A protein surface that mixes exposed aromatic rings with charges of both signs poses an awkward problem: a binder must cover the rings without stranding the charges away from water. Here such a surface lay on the helices and a loop of bacterial 30S ribosomal protein S23, and the binder was a nanobody.

Target sequence: MYTDFTQMPVWKKGMDIAVDVFFISNSLPRKEDYALTSQIRRSAESISANISEGFGRAETKDKTMFYKFSRGYETKNHLIYGNLVRYFELEKTQIIIAQIERLIHELNKIIKTLESNLPPTSHP

Starting nanobody: QVQLQESGGGLVQAGGSLRLSCAASGSSVSRYAVTWYRQAPGKQREWVATMNADGQIGYASSVEGRFTLSRDNAKNTVYLQMNSLKPEDTAVYYCNLGRGLVQYWGQGTQVTVSS

All structures and outcomes described here were computed by a model, and none was measured. Residues are numbered sequentially along each chain, not by an antibody scheme. Every mutation was made in the nanobody, starting from the working design, the best one up to that point.

The first step was Thr35→Gln/Asn52→Leu. Thr35, in CDR1, hydrogen-bonded to target Arg57, while Asn52, in CDR2, hydrogen-bonded to target Asn50 and lay against Phe69. Predicted affinity was far lower than the starting design's, and the model could not place the variant reliably. Both side chains had grown, so crowding was plausible, but neither could be blamed alone.

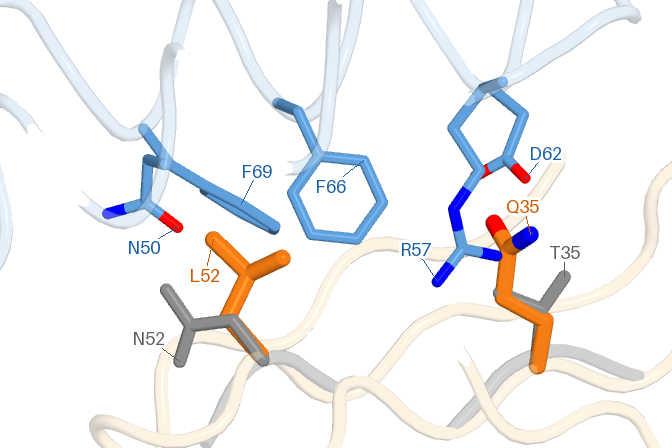
Thr35→Gln/Asn52→Leu overlaid on the earlier pose near Asn50, Arg57 and Phe69, with old side chains gray, new ones orange and target residues blue. These views use one predicted model apiece and draw its polar contacts as dashes; a bond that most other predictions lack is treated as absent in the text.

Gly98→Leu changed a CDR3 residue that only grazed target Glu53 and Arg57. This variant was predicted to bind much less strongly, and no dependable pose emerged. Glycine can fit spaces and backbone shapes that leucine cannot, so its few contacts may have understated its role.

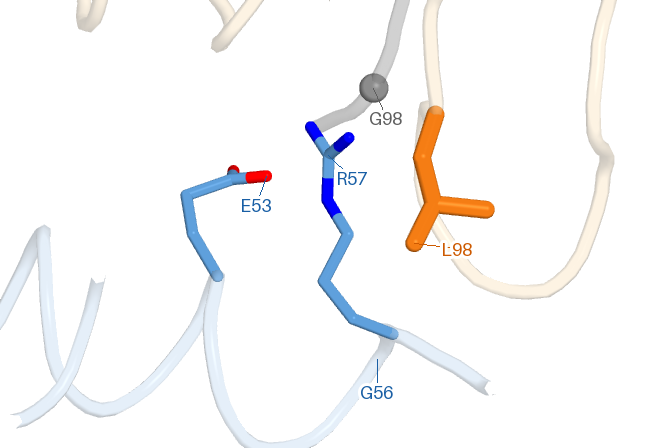
Gly98→Leu overlaid on the earlier pose beside target Glu53 and Arg57.

Thr35→Glu put an acid in place of the hydroxyl that bonded to target Arg57. The mutation greatly weakened predicted binding and left the complex uncertain. A salt bridge was conceivable, but glutamate's length, or its charge near target Asp62, may have outweighed that attraction.

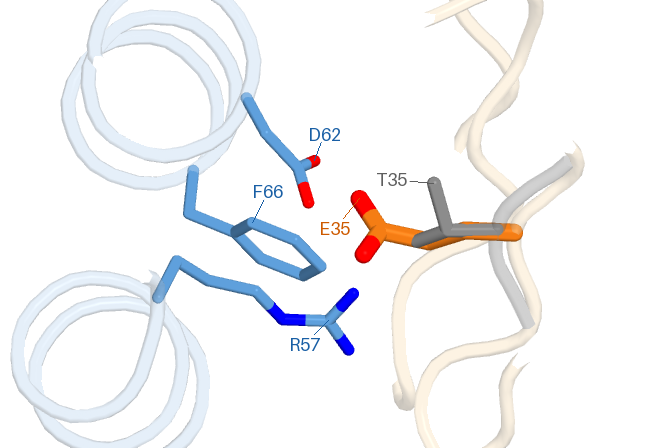
Thr35→Glu overlaid on the earlier pose near target Arg57 and Asp62.

Next came Gly100→Met, in CDR3, where the glycine backbone hydrogen-bonded to target Glu53. In this binder, methionine did not appreciably alter modelled binding. It kept that bond and reached target Phe5, but nanobody Asn96 and Gln103 lost their bonds to target Arg57 and Gly56. Gains and losses apparently cancelled, and glycine stayed.

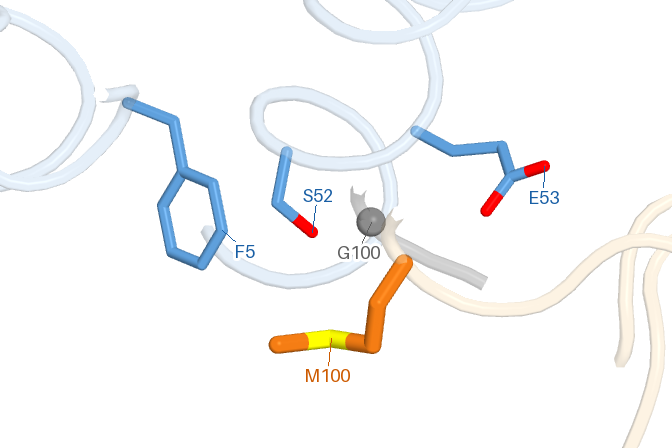
Gly100→Met with target Phe5, Ser52 and Glu53.

Gly100→Pro altered the same backbone partner of target Glu53. Binding after this mutation was predicted to be weaker, with no trustworthy pose. Proline lacks an amide hydrogen and restricts the loop, and either property could have disrupted the bond that methionine preserved.

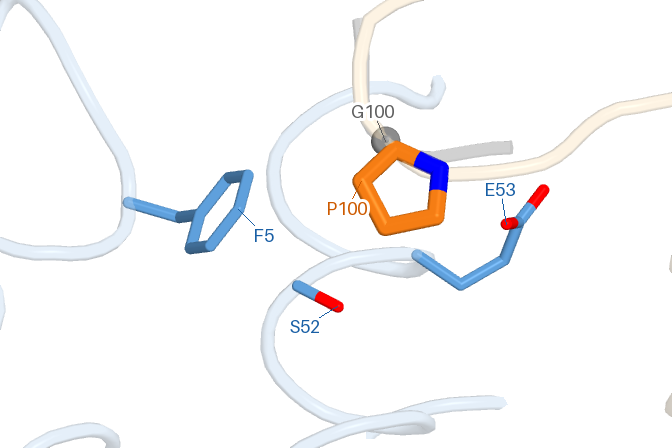
Gly100→Pro with target Phe5, Ser52 and Glu53.

In Ala33→Pro/Gly98→Glu, the CDR1 alanine had rested on target Glu53 and Phe66, and the glycine had skimmed Glu53 and Arg57. Computed affinity was far below the working design's, and the arrangement was unresolved. Proline might have distorted CDR1, or glutamate might have crowded the site or repelled Glu53.

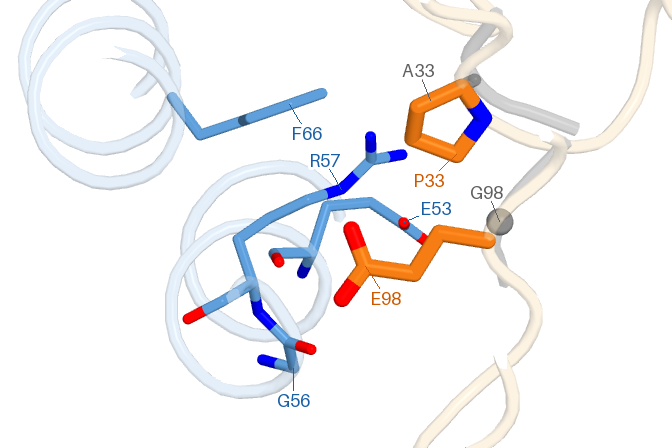
Ala33→Pro/Gly98→Glu overlaid on the earlier pose near target Glu53, Arg57 and Phe66.

Thr50→Leu/Gly58→Asn changed two CDR2 residues. Thr50 hydrogen-bonded to target Asp62 and touched Phe66, while Gly58 brushed target Met65 and Phe69. The variant was expected to bind much less strongly and could not be positioned with confidence. The lost hydroxyl or the added bulk at either position could have been responsible.

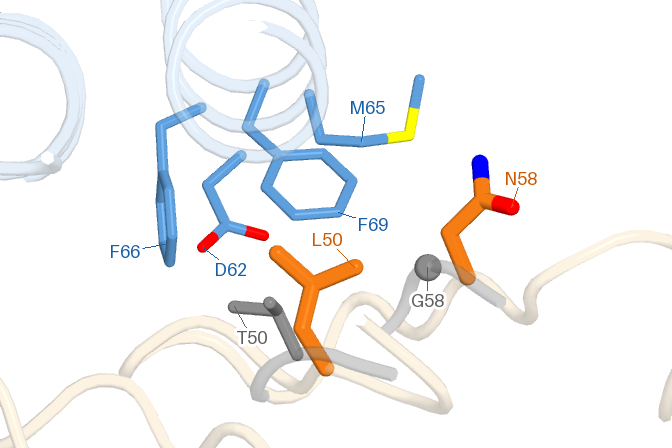
Thr50→Leu/Gly58→Asn with target Asp62, Met65, Phe66 and Phe69.

Thr35→Tyr/Gly100→Met revisited the hydrogen-bond partners of target Arg57 and Glu53, respectively. The pair sharply weakened modelled binding, leaving no credible pose. Because methionine alone had been neutral, suspicion fell on tyrosine, the third larger residue tried at position 35.

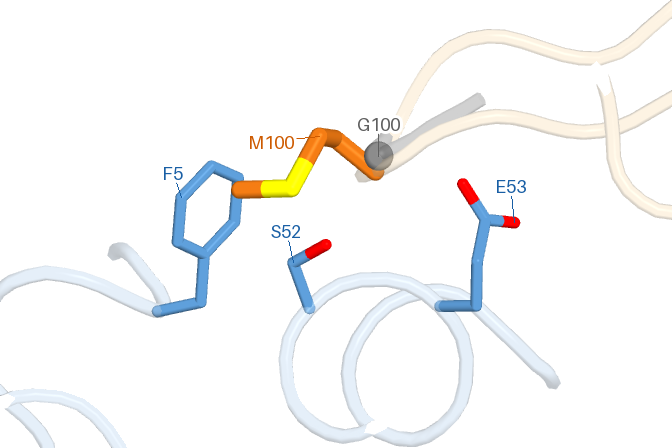
The Gly100→Met half of the pair, overlaid on the earlier pose near target Phe5 and Glu53.

Asn52→Gln lengthened, by one methylene, the amide that met target Asn50 and Phe69. In this binder, the extension was predicted to reduce binding severely, and the pose became doubtful. Since the functional group was unchanged, lack of room seemed the likely cause.

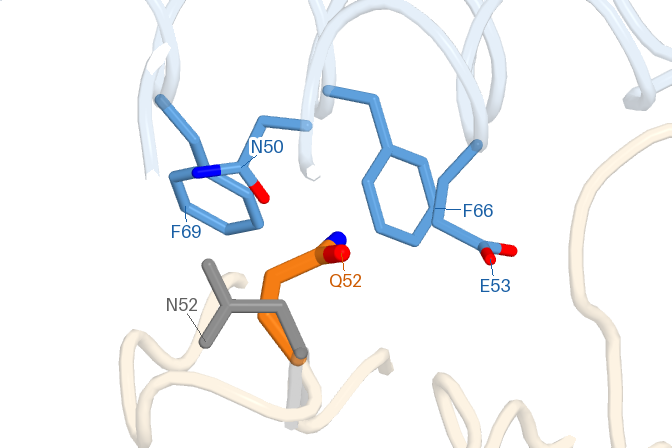
Asn52→Gln overlaid on the earlier pose near target Asn50, Phe66 and Phe69.

Gly100→Ala/Leu101→Ser changed CDR3 neighbours that had supplied a backbone bond to target Glu53 and packing against Phe55. Computed binding after this step was stronger, and the variant became the working design. Ala100 kept the Glu53 bond. Ser101 left Phe55, touched target Phe5 and hydrogen-bonded to the Ser52 backbone, while nanobody Tyr37 lost its packing on target Glu59. A small polar residue may have seated the loop better, although the two mutations were not separated.

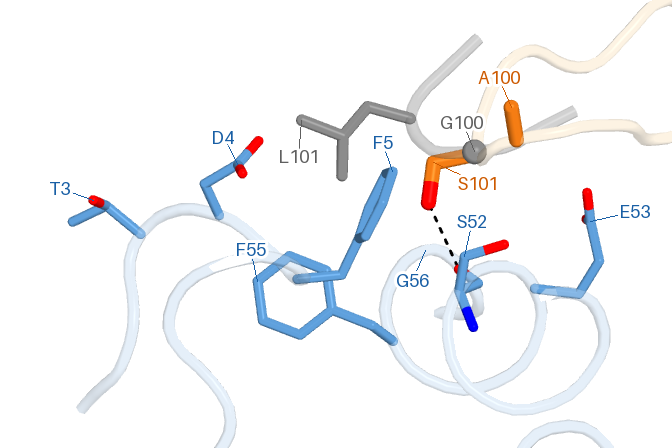
Gly100→Ala/Leu101→Ser with target Phe5, Ser52, Glu53 and Phe55.

Gly58→Lys introduced a long, charged side chain where glycine had lightly touched target Met65 and Phe69. Predicted affinity was far lower, and no convincing complex formed. Those nonpolar neighbours offered no countercharge and perhaps no space.

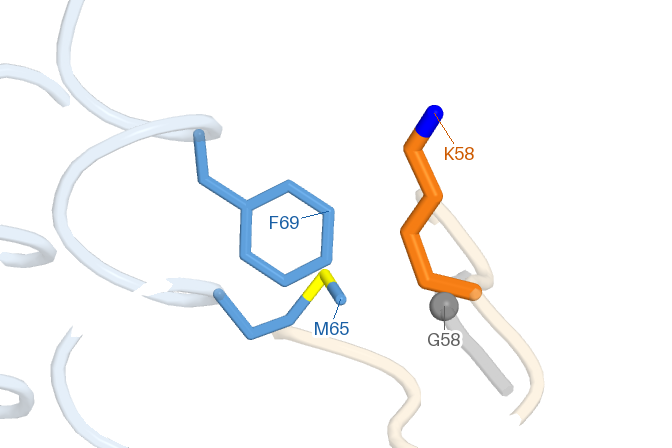
Gly58→Lys with target Met65 and Phe69.

Asn96→Lys replaced a CDR3 amide that hydrogen-bonded to target Arg57. The variant was predicted to bind less strongly. Lysine brought its positive charge close to the arginine, nanobody Tyr37 lost contacts with target Arg57 and Asp62, and nanobody Arg99 lost its backbone bond to target Glu53. Repulsion plausibly unsettled the surrounding interface.

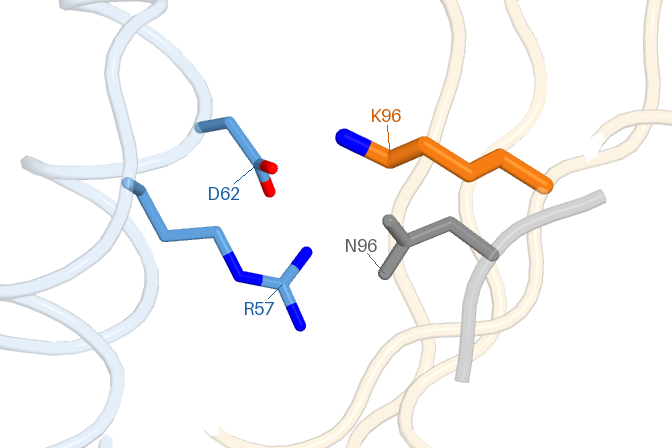
Asn96→Lys with target Arg57 and Asp62.

Thr50→Pro changed a residue that, in the working design, lay against target Phe66. It weakened expected binding drastically, and the model found no firm placement. This position usually belongs to a nanobody β-strand, which proline may have distorted.

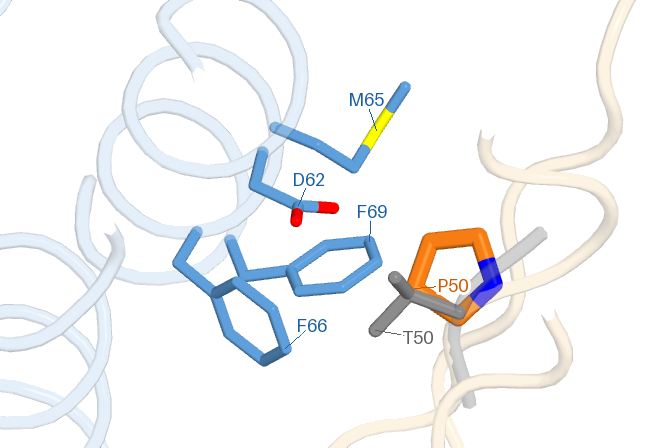
Thr50→Pro with target Asp62, Met65, Phe66 and Phe69.

Asn52→Gly removed the side chain that bonded to target Asn50 and leaned on Phe69. In this binder, the removal boosted predicted binding, and it was carried forward. Glycine itself made only faint contacts, but nanobody Ala53 gained a backbone bond to target Asn50, nanobody Asp54 met target Ser46, and nanobody Ala33 packed against target Glu53. Less bulk apparently let CDR2 settle closer, consistent with the earlier results for larger residues.

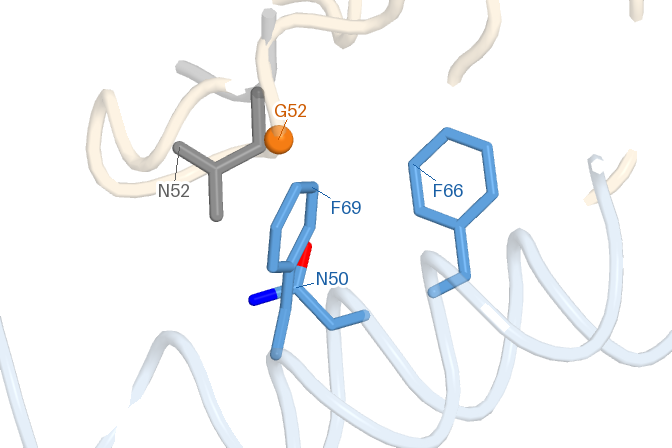
Asn52→Gly with target Asn50, Phe66 and Phe69.

In Gly58→Tyr/Ser101→Thr, the glycine had grazed target Met65 and Phe69. The serine had touched target Phe5 and hydrogen-bonded to Ser52, Glu53 and Gly56. Modelled binding after these mutations was much weaker, with no reliable pose. Tyrosine fitted the pattern of trouble with side chains at position 58, but threonine's extra methyl could not be excluded.

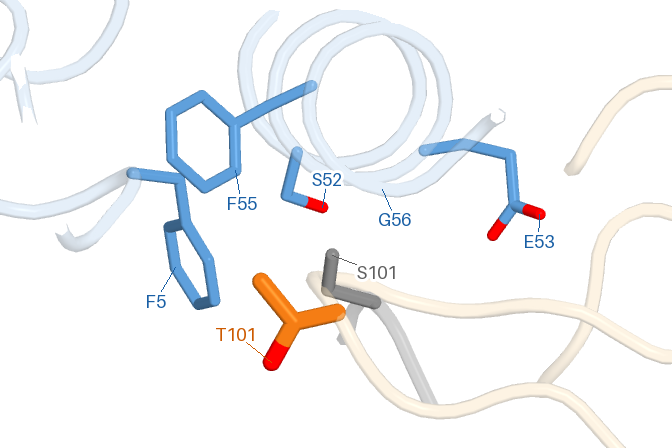
The Ser101→Thr half of the pair, with target Phe5, Ser52, Glu53 and Gly56.

Asn96→Leu exchanged the amide bonded to target Arg57 for a hydrocarbon of similar size. Predicted affinity was higher, and the mutation was kept. Leucine made little contact with Arg57, and nanobody Tyr37 and Gln103 lost contacts with that arginine, while nanobody Trp47 gained a hydrogen bond to target Asp62. These changes did not clearly explain the gain. They did suggest that lysine's problem had been its charge rather than the missing asparagine bond.

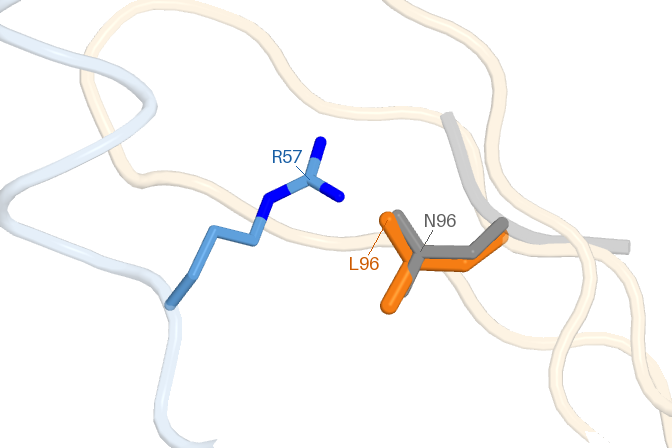
Asn96→Leu with target Arg57.

That variant, carrying Asn52→Gly/Asn96→Leu/Gly100→Ala/Leu101→Ser, was the best overall. It had a confidently modelled interface and was predicted to bind far better than the starting nanobody.

Final nanobody: QVQLQESGGGLVQAGGSLRLSCAASGSSVSRYAVTWYRQAPGKQREWVATMGADGQIGYASSVEGRFTLSRDNAKNTVYLQMNSLKPEDTAVYYCLLGRASVQYWGQGTQVTVSS

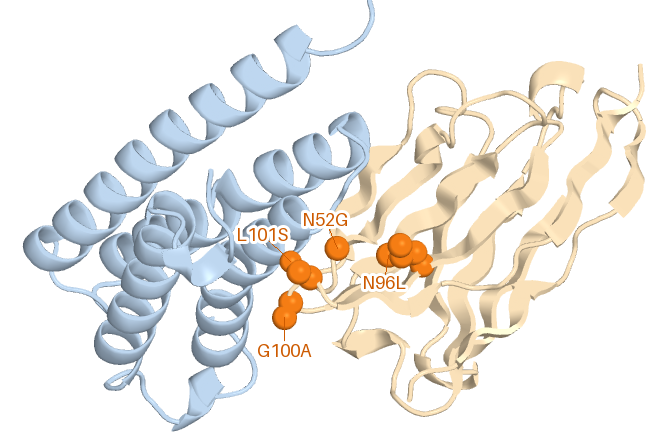
The whole final complex, with the target pale blue, the nanobody pale orange and side chains that differ from the start as orange spheres.

For this target, the predictions favored a close fit built largely from small residues and backbone hydrogen bonds. In CDR3, the backbone of nanobody residues 99 to 101 held target Glu53. Ala100 and Ser101, favored as a pair, also touched target Phe5, and the serine bonded to the target backbone at Ser52 and Gly56.

Elsewhere, nanobody Thr35 offered target Arg57 a short hydroxyl-bearing side chain, and Ala33 fitted against target Glu53 and Phe66. The framework aromatics Tyr37 and Trp47 covered target Glu59 and, together with Thr50, hydrogen-bonded to target Asp62. Nanobody Thr50 and Gln56 lay against target Phe69, and Asp54 bonded to target Asn50.

The predictions also favored glycine at nanobody positions 52, 58 and 98, and neutral leucine at 96. They argued against added bulk at those glycines or at 35, a positive charge at 96 beside target Arg57, and proline at 50 or 100.